Scientist: What is the target here?

Colleague: It is a cytidine deaminase from an unclassified member of the Halobacteriales, possibly one domain of the full protein. Enzymes of this family convert cytidine to uridine.

MSELLEEARAAVDAAYAPYSEYGVGAALRTADGTVYTGCNIENANFSNSLHAEEVALGTAVRDGHREFDRVAVSSAERDGVTPCGMCRQSLAEFCEESFLVVCEGEDGPVEYELGELLPETISREMVER

Scientist: The binder is a nanobody, a single antibody domain that makes contact mainly through three loops, CDR1, CDR2 and CDR3. Both chains are numbered sequentially from their first residue.

Starting design: QVQLQESGGGLVQPGGSLRLSCAASGLTYSRYVMSWYRQAPGKERELVATTSTSGDYTQYADSVKGRFTISRDNAKNTVSLQMNSLKPEDTAVYYCNLIEYEYPDYDEYWGQGTQVTVSS

The two are predicted to dock like this:
């Protein structure tokens, strides 16, 4: 049982999702073991909504963290939601392919490596000369 | 492909009432948000009212609170806007809006619009 997934589940309760009525929570663990949580924050203009994973990442980065080992994501429906492509790319800026993503599964938590979720990402090696 | 059909617009005297309706077809997902917007000549399109996926949460522009009521019937995939105590400044083209939601992605659809004119 992933303790981090329980933190993500608890973060769902803080979601501001009055329009879709679909709350999402995330819990991001830094390399030194500090946990930051986030929840989605909807806007009537949905393109301005903030994703749970990015709220957690932004909070951690604001506090000075740059290295992370895993993230857990859950929803009000416990439905196996995974980070979107944009959230995966934001995580890839700081995290190696071995970074773990923990999600809900039918028979308990399911773990993915970030690299298996992002087969075509822009890396620092691709943009550096 | 989602299509939206508005109805119920027309000409009405100040203080009168109209009921707009919008029927949605071609939905792929069961979770969607429906709203009414309006655009008066020379003005930007503005949100009038929105209702959540279940219909349990509603939000209104300050200019219409207490006069307009949004409601939805999910069995028929329709949203309605009851407009009471109409004023000349309510004159606009009213648009039905639907956001079909699958976190974190969404698809947005608009109706063609229906004219509401409040004039003596």
């Amino acid at each position: 049982m992933s303790e981090l997934l329980e933190e993500a589940r608890a973060a769902v309760d803080a979601a501001y999702a009055p329009y879709s009525e679909y709350g999402v929570g995330a819990a991001l663990r830094t390399a030194d073991g500090t946990v930051y949580t986030g929840c989605n924050i909807e806007n009537a203009n949905f393109s301005n909504s903030l994703h749970a994973e990015e709220v957690a990442l932004g909070t951690a980065v604001r506090d000075g963290h740059r290295e992370f080992d895993r993230v857990a994501v859950s929803s009000a429906e416990r439905d196996g939601v995974t980070p979107c492509g944009m959230c995966r790319q934001s995580l890839a800026e700081f995290c190696e392919e071995s970074f773990l993503v923990v999600c809900e599964g039918e028979d308990g938590p399911v773990e993915y490596e970030l690299g298996e979720l992002l087969p075509e990402t822009i890396s620092r090696e691709m943009v550096e000369r | 492909q989602v299509q939206l059909q508005e109805s119920g617009g027309g000409l009405v005297q100040p203080g009168g009432s109209l009921r707009l309706s919008c029927a949605a077809s071609g939905l792929t997902y069961s979770r969607y948000v429906m709203s009414w917007y309006r655009q008066a000549p020379g003005k930007e399109r503005e949100l009038v009212a929105t209702t959540s996926t279940s219909g349990d949460y509603t939000q209104y522009a300050d200019s219409v609170k207490g006069r307009f009521t949004i409601s939805r019937d999910n069995a028929k995939n329709t949203v309605s806007l009851q407009m009471n105590s109409l004023k000349p400044e309510d004159t606009a083209v009213y648009y039905c809006n639907l956001i079909e939601y699958e976190y974190p992605d969404y698809d947005e659809y608009w109706g063609q619009g229906t004219q509401v004119t409040v004039s003596s």

Where does it sit?

Colleague: On three neighbouring stretches of the target: a loop from Tyr16 to Tyr22, a segment from Ala44 to Glu53 that includes Phe46 and His51, and a stretch from Glu77 to Cys87. CDR2 lies over Tyr19 and Glu21. CDR3 reaches Phe46, His51 and Cys84, while Arg31 in CDR1 pairs with the target's Glu77. All of this, structures and outcomes alike, is a model's computed judgement of the interface, not a measurement, so real binding remains unknown.

Scientist: Take the binder's Ser52 to Trp together with Thr53 to Leu, both in CDR2. Ser52 packs against the target's Tyr19 and Glu21 and hydrogen-bonds to Glu21. Thr53 shares a backbone-to-backbone hydrogen bond with Tyr19, and its side chain bonds to the backbone of Ser20. Is the pair harmful or helpful to the complex?

Colleague: Harmful, by prediction, so the starting design remains the best design so far. The model gives no reliable placement for this variant, so its new contacts can't be read. Both new side chains are bulkier and less polar than the old ones, which may suit this spot poorly, but the pair can't be separated.

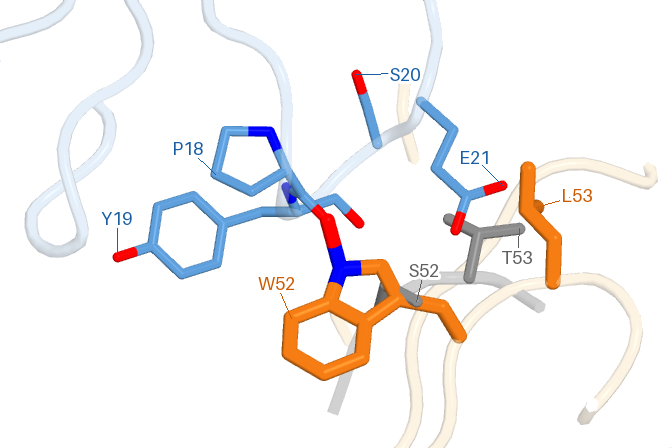
Ser52 to Trp and Thr53 to Leu, with the target's Pro18, Tyr19, Ser20 and Glu21; the old side chains are gray, the new ones orange and the target's residues blue. The close-ups each come from a single predicted structure, whose polar contacts are dashed; the text counts only contacts that most of the models share.

Scientist: Next, Thr50 to Glu, also in CDR2. Thr50 packs on the target's Tyr19. How would this change the binder's engagement with the target?

Colleague: It is predicted to weaken engagement, and the change is dropped. Again the modelled position is too uncertain to read contacts from. Glu is larger and charged, and probably a poorer neighbour for the ring of Tyr19 than the small, neutral Thr.

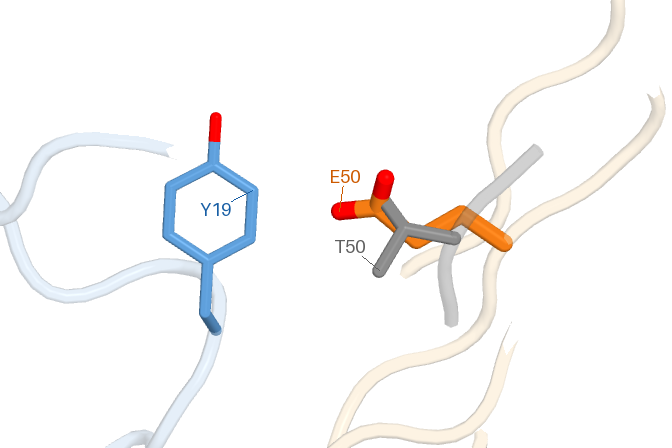
Thr50 to Glu, with the target's Tyr19.

Scientist: Now Ser54 to Phe with Ile99 to Leu. Ser54, in CDR2, hydrogen-bonds to the target's Glu21 through both its backbone and its side chain. Ile99, in CDR3, packs on Phe46. I'm curious whether this variant leaves the target bound more firmly than the best design so far does.

Colleague: No, less firmly, according to the model, and the starting design still stands. No trustworthy contacts come with the result. Phe can't replace the side-chain hydrogen bond to Glu21, which may be part of the cost, though the Leu change came along with it.

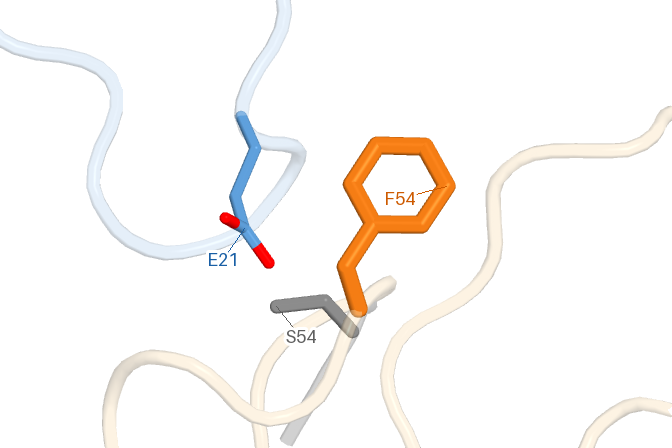
Ser54 to Phe, with the target's Glu21.

Scientist: For my report I need a short answer: what is the expected effect on binding of Thr50 to Asn with Asp56 to His? Thr50 packs on Tyr19, and Asp56, also in CDR2, only just comes near Glu21.

Colleague: Expected to diminish binding, so neither change is kept. The model can't settle the variant's pose. Asn is more polar than Thr and may pack less well on Tyr19, but His56 could equally share the blame.

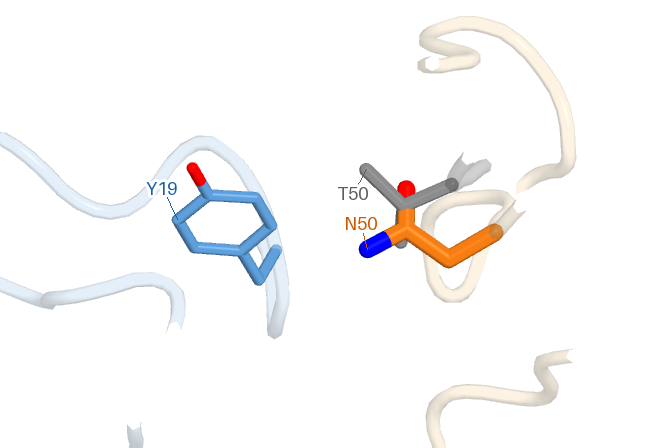
Thr50 to Asn, with the target's Tyr19.

Scientist: Consider Pro104 to Glu, in CDR3. Pro104 packs on the target's His51 and Cys84. Someone states that this change would impair recognition of the target. True?

Colleague: Not true; recognition is predicted to improve, and this variant becomes the best design so far. Glu104 packs on Val24 and His51, its backbone hydrogen-bonds to His51, and its side chain bonds to the backbone of Ala52. Those polar contacts probably outweigh the nearby like charge of Glu53 and some packing lost by Arg31, Tyr101 and Tyr103.

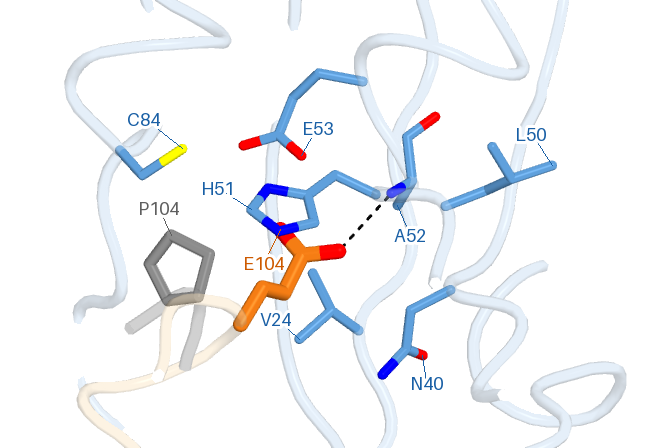
Pro104 to Glu, with the target's Val24, Asn40, Leu50, His51, Ala52, Glu53 and Cys84.

Scientist: On that design, try Arg31 to Lys with Tyr101 to Phe. Arg31 packs on the target's Tyr22 and forms a salt bridge with Glu77. Tyr101, in CDR3, packs on Ser20 and Phe46. Harmful or helpful?

Colleague: Neither; the prediction is roughly neutral, and the best design so far stays as it was. Lys31 keeps the salt bridge and the packing on Tyr22, and Phe101 still covers Ser20 and Phe46. That fits the chemistry, since the positive charge and the aromatic ring are both preserved.

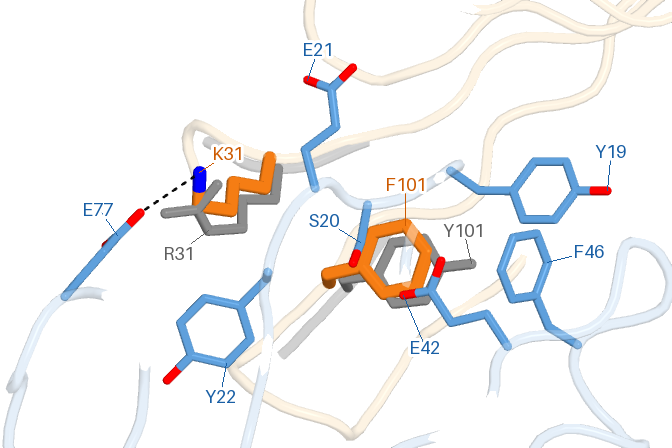
Arg31 to Lys and Tyr101 to Phe, with the target's Tyr19, Ser20, Glu21, Tyr22, Glu42, Phe46 and Glu77.

Scientist: What about Tyr57 to Phe with Tyr106 to Glu? Tyr57, in CDR2, packs on the target's Pro18. Tyr106, in CDR3, packs on Phe46 and Ser47 and hydrogen-bonds to the backbone of Ser47. How would engagement change?

Colleague: The model expects it to strengthen, and both changes are carried forward. Phe57 packs on Pro18 and Tyr19. Glu106 stays against Phe46 and hydrogen-bonds to His51. Arg31 also gains a hydrogen bond to the backbone of Ser20, while Glu104 loses its bond to the backbone of Ala52. An acidic side chain beside His51 is a plausible benefit, but the two changes share the credit.

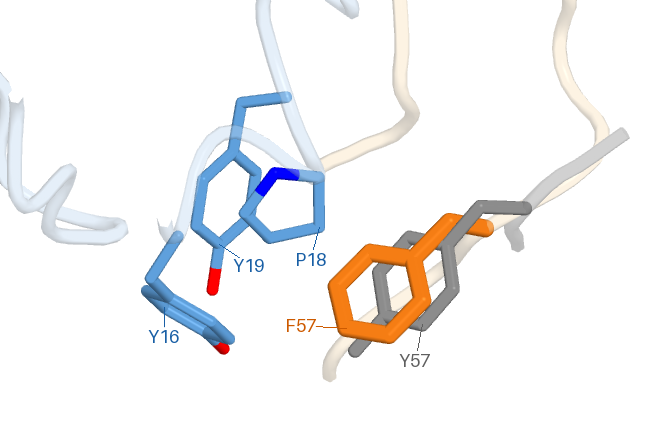
Tyr57 to Phe, with the target's Tyr16, Pro18 and Tyr19.

Scientist: Ser52 again, this time to Ala and on its own. Ser52 still packs on Tyr19 and Glu21 and hydrogen-bonds to Glu21. Does the variant hold the target more firmly than the best design so far?

Colleague: No, less firmly, by prediction, so Ser52 stays. Ala52 still packs on Tyr19, but both contacts with Glu21 are gone, and Tyr103 no longer packs on Tyr22. The likeliest reason is the lost hydrogen bond, which Ala's side chain can't make.

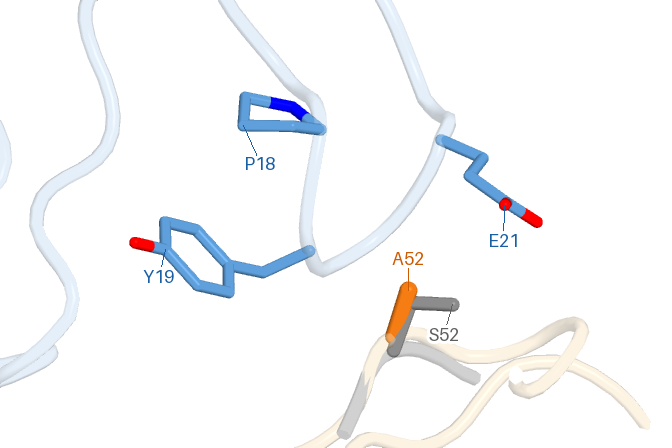
Ser52 to Ala, with the target's Pro18, Tyr19 and Glu21.

Scientist: Another short answer for the report, please: Asp105 to Phe, in CDR3, where Asp105 packs on the target's Cys84. What is the expected effect on binding?

Colleague: Expected to have no real effect, so the best design so far is unchanged. Phe105 still packs on Cys84. Tyr103 loses its packing on Tyr22 and Glu104 its packing on His51, and the contacts don't show what makes up for that.

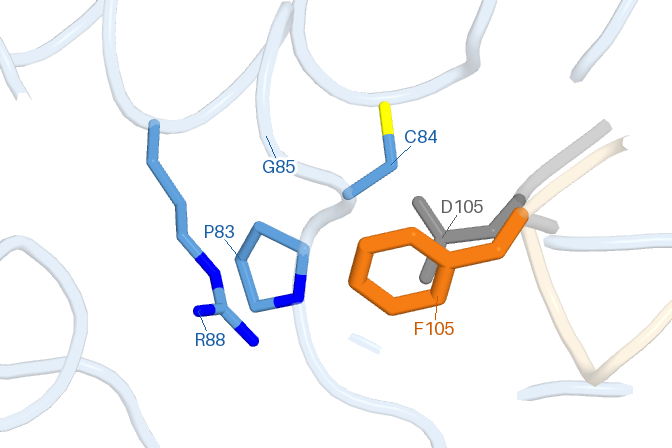
Asp105 to Phe, with the target's Pro83, Cys84, Gly85 and Arg88.

Scientist: Here is a claim to test: Arg31 to Gly with Thr50 to Asp would impair recognition. Arg31 packs on the target's Ser20 and Tyr22, bonds to the backbone of Ser20 and pairs with Glu77. Thr50 packs on Tyr19. True?

Colleague: True; recognition is predicted to be badly impaired, and both changes are dropped. The model finds no dependable pose. Gly has no side chain to pair with Glu77, which probably matters, although Asp50 may contribute too.

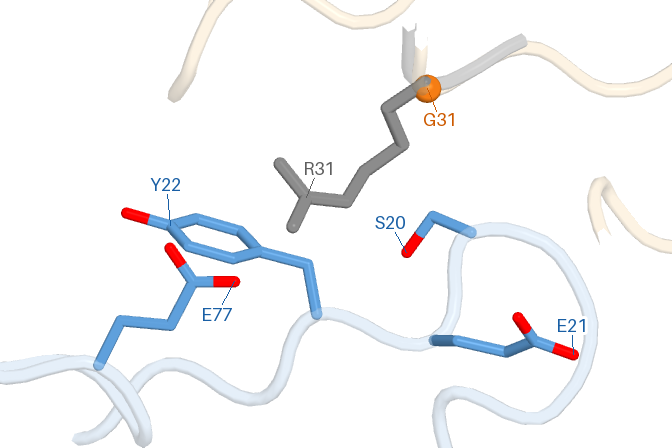
Arg31 to Gly, with the variant laid onto the earlier design's pose, and the target's Ser20, Glu21, Tyr22 and Glu77.

Scientist: Then Phe57 to Trp, a single change in CDR2. Phe57 packs on the target's Pro18 and Tyr19. Harmful or helpful?

Colleague: Harmful, and by a wide margin in the prediction; Phe57 stays. There is no settled pose to explain it. Trp is also aromatic, so its greater size is the more likely problem.

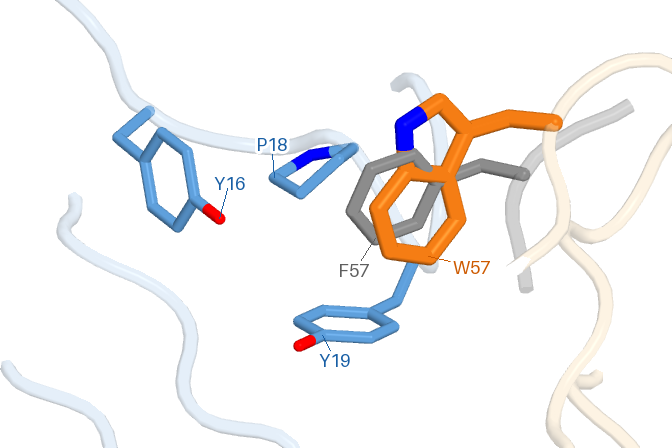
Phe57 to Trp, with the target's Tyr16, Pro18 and Tyr19.

Scientist: How would Ile99 to Val with Tyr101 to Ile change engagement? Both sit in CDR3, Ile99 packing on the target's Phe46 and Tyr101 on Ser20.

Colleague: Engagement is predicted to strengthen, and the pair joins the best design so far. Val99 keeps its place on Phe46, and Ile101 packs on both Ser20 and Phe46. Val33 now reaches Phe46 and Thr50 reaches Ala44, while Tyr103 loses Tyr22 and Glu108 loses Phe46. More nonpolar packing around Phe46 is a reasonable explanation, with the credit undivided.

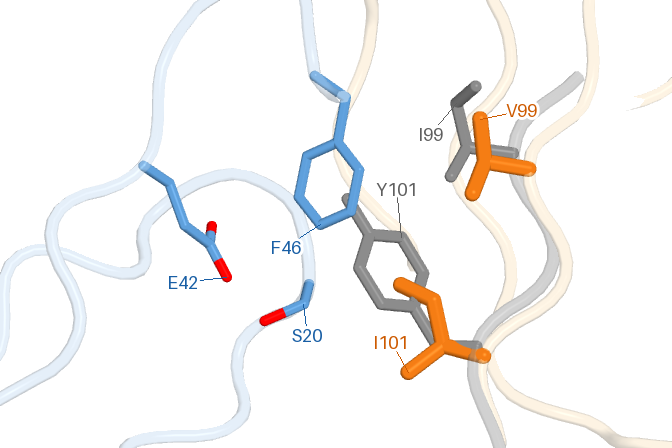
Ile99 to Val and Tyr101 to Ile, with the target's Ser20, Glu42 and Phe46.

Scientist: Now Arg31 to Pro with Ser52 to Glu. Arg31 contacts Ser20 and Tyr22 and pairs with Glu77; Ser52 packs on Tyr19 and Glu21 and hydrogen-bonds to Glu21. I'd like to know whether this variant binds more firmly than the best design so far.

Colleague: No, far less firmly, in the model's estimate, so both original residues remain. Its contacts can't be read with confidence. Charge offers a likely reason: Pro31 can't pair with Glu77, and Glu52 would bring a negative charge towards Glu21. Which of the two costs more is unknown.

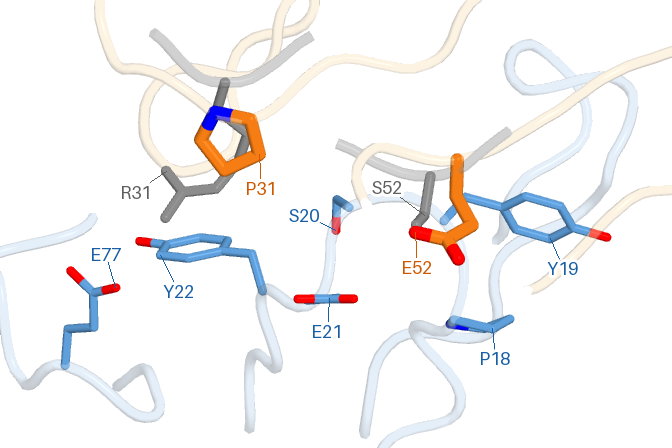
Arg31 to Pro and Ser52 to Glu, with the target's Pro18, Tyr19, Ser20, Glu21, Tyr22 and Glu77.

Scientist: For the report, what is the expected effect of Glu108 to Tyr, in CDR3? Glu108 lies near the target's Ser47 but hardly contacts it.

Colleague: Expected to enhance binding, and Tyr108 is carried forward. It packs on Ser47. Since this change stands alone, the predicted gain belongs to it, probably because Tyr offers a larger surface for contact.

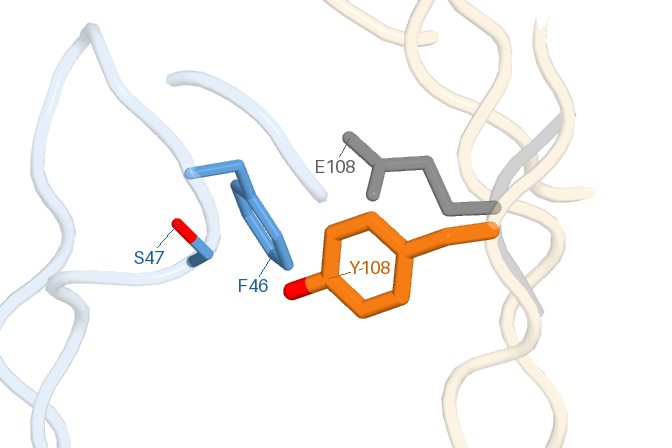
Glu108 to Tyr, with the target's Phe46 and Ser47.

Scientist: Statement: Ser52 to Tyr with Ile101 to Arg would impair recognition. Ser52 holds Tyr19 and Glu21 as before, and Ile101 packs on Ser20 and Phe46. True?

Colleague: True, and the predicted loss is large; neither change is kept. The pose is too uncertain to show new contacts. Arg101 would put a charge where a nonpolar side chain meets Phe46, and Tyr52 is much bulkier than Ser, so either could be responsible.

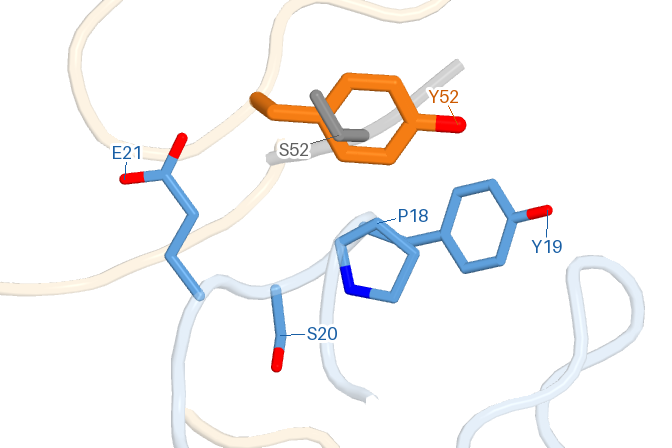
Ser52 to Tyr, with the target's Pro18, Tyr19, Ser20 and Glu21.

Scientist: Is Val99 to Pro, in CDR3, harmful or helpful? Val99 packs on the target's Phe46.

Colleague: Harmful, again by a large predicted margin, so Val99 stays. Pro99 still packs on Phe46, so that contact isn't the explanation. Arg31 loses its hydrogen bond to the backbone of Ser20 and its packing on Tyr22, and Thr53 trades a bond to the backbone of Tyr19 for one to Glu21. These shifts alone don't clearly account for so large a drop.

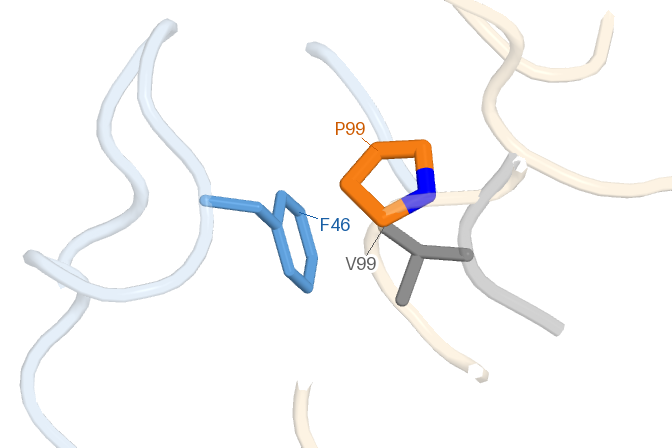
Val99 to Pro, with the target's Phe46.

Scientist: How would Thr50 to Ala with Glu104 to Thr change engagement? Thr50 packs on the target's Tyr19 and Ala44. Glu104 packs on Val24, His51 and Cys84 and hydrogen-bonds to the backbone of Cys84, with Glu53's like charge close by.

Colleague: It is predicted to weaken engagement, and the best design so far holds. Ala50 keeps both its contacts, but Thr104 makes only loose ones and loses the bond to Cys84. Thr53 also loses its side-chain bonds to the backbones of Tyr19 and Ser20. The shorter side chain at 104 is the likelier cause, though the pair doesn't prove it.

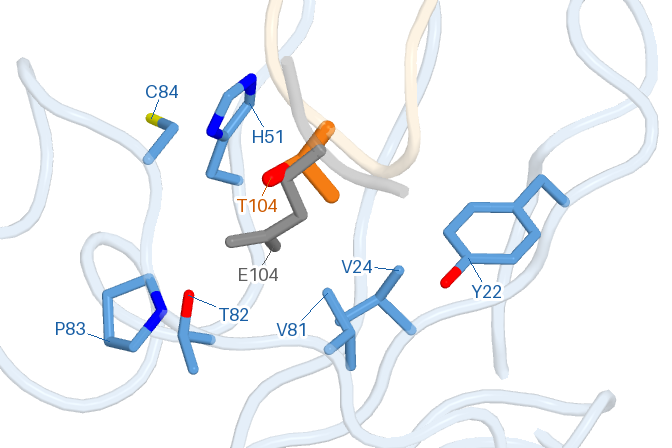
Glu104 to Thr, with the target's Tyr22, Val24, His51, Val81, Thr82, Pro83 and Cys84.

Scientist: And Thr53 to Ala, alone? Thr53 shares a backbone-to-backbone hydrogen bond with Tyr19, and its side chain bonds to the backbones of Tyr19 and Ser20. Does the target end up bound more firmly?

Colleague: No, just as firmly, by prediction, so Thr53 is left in place. Ala53 keeps the backbone-to-backbone bond with Tyr19 and loses the side-chain bonds, which suggests those add little here.

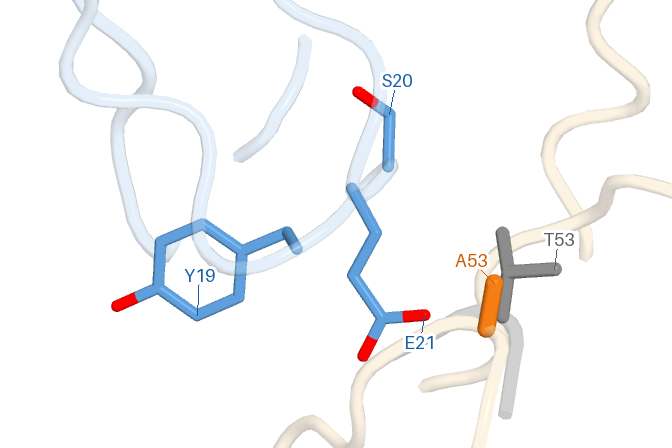
Thr53 to Ala, with the target's Tyr19, Ser20 and Glu21.

Scientist: Which design is the overall best, then?

Colleague: The one that gained Tyr108. Relative to the start it carries Tyr57 to Phe, Ile99 to Val, Tyr101 to Ile, Pro104 to Glu, Tyr106 to Glu and Glu108 to Tyr. It is predicted to bind far better than the starting design, though the model is only moderately confident in its interface.

Final design: QVQLQESGGGLVQPGGSLRLSCAASGLTYSRYVMSWYRQAPGKERELVATTSTSGDFTQYADSVKGRFTISRDNAKNTVSLQMNSLKPEDTAVYYCNLVEIEYEDEDYYWGQGTQVTVSS

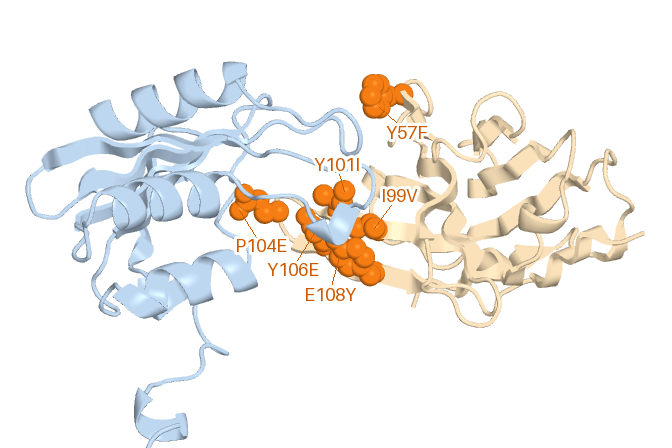
The whole final complex, with the target in pale blue, the binder in pale orange and the side chains that differ from the start as orange spheres.

Scientist: What does this target want from a binder?

Colleague: The predictions favor a positive charge at 31 to pair with Glu77: Lys does as well as Arg, while Gly and Pro each appear in variants that fall far behind. Position 52 should stay small and able to hydrogen-bond to Glu21; Ala alone costs binding, and Trp, Tyr and Glu all sit in losing pairs. Thr suits position 50, beside Tyr19, where Glu alone does worse. At 57, Phe belongs to a winning pair and Trp is clearly disfavored.

Scientist: And CDR3?

Colleague: Around Phe46, the predictions favor nonpolar side chains: Val at 99, where Pro is strongly disfavored, and Ile at 101, where Arg sits in a badly losing pair. Near His51, Glu at 104 helps on its own, and Glu at 106 comes from a winning pair. Tyr at 108 adds packing on Ser47. Positions 53 and 105 look more forgiving, since Ala at 53 and Phe at 105 change little. The things to avoid are extra bulk or negative charge beside Tyr19 and Glu21, losing the positive charge that faces Glu77, and placing a charge at 101 against Phe46.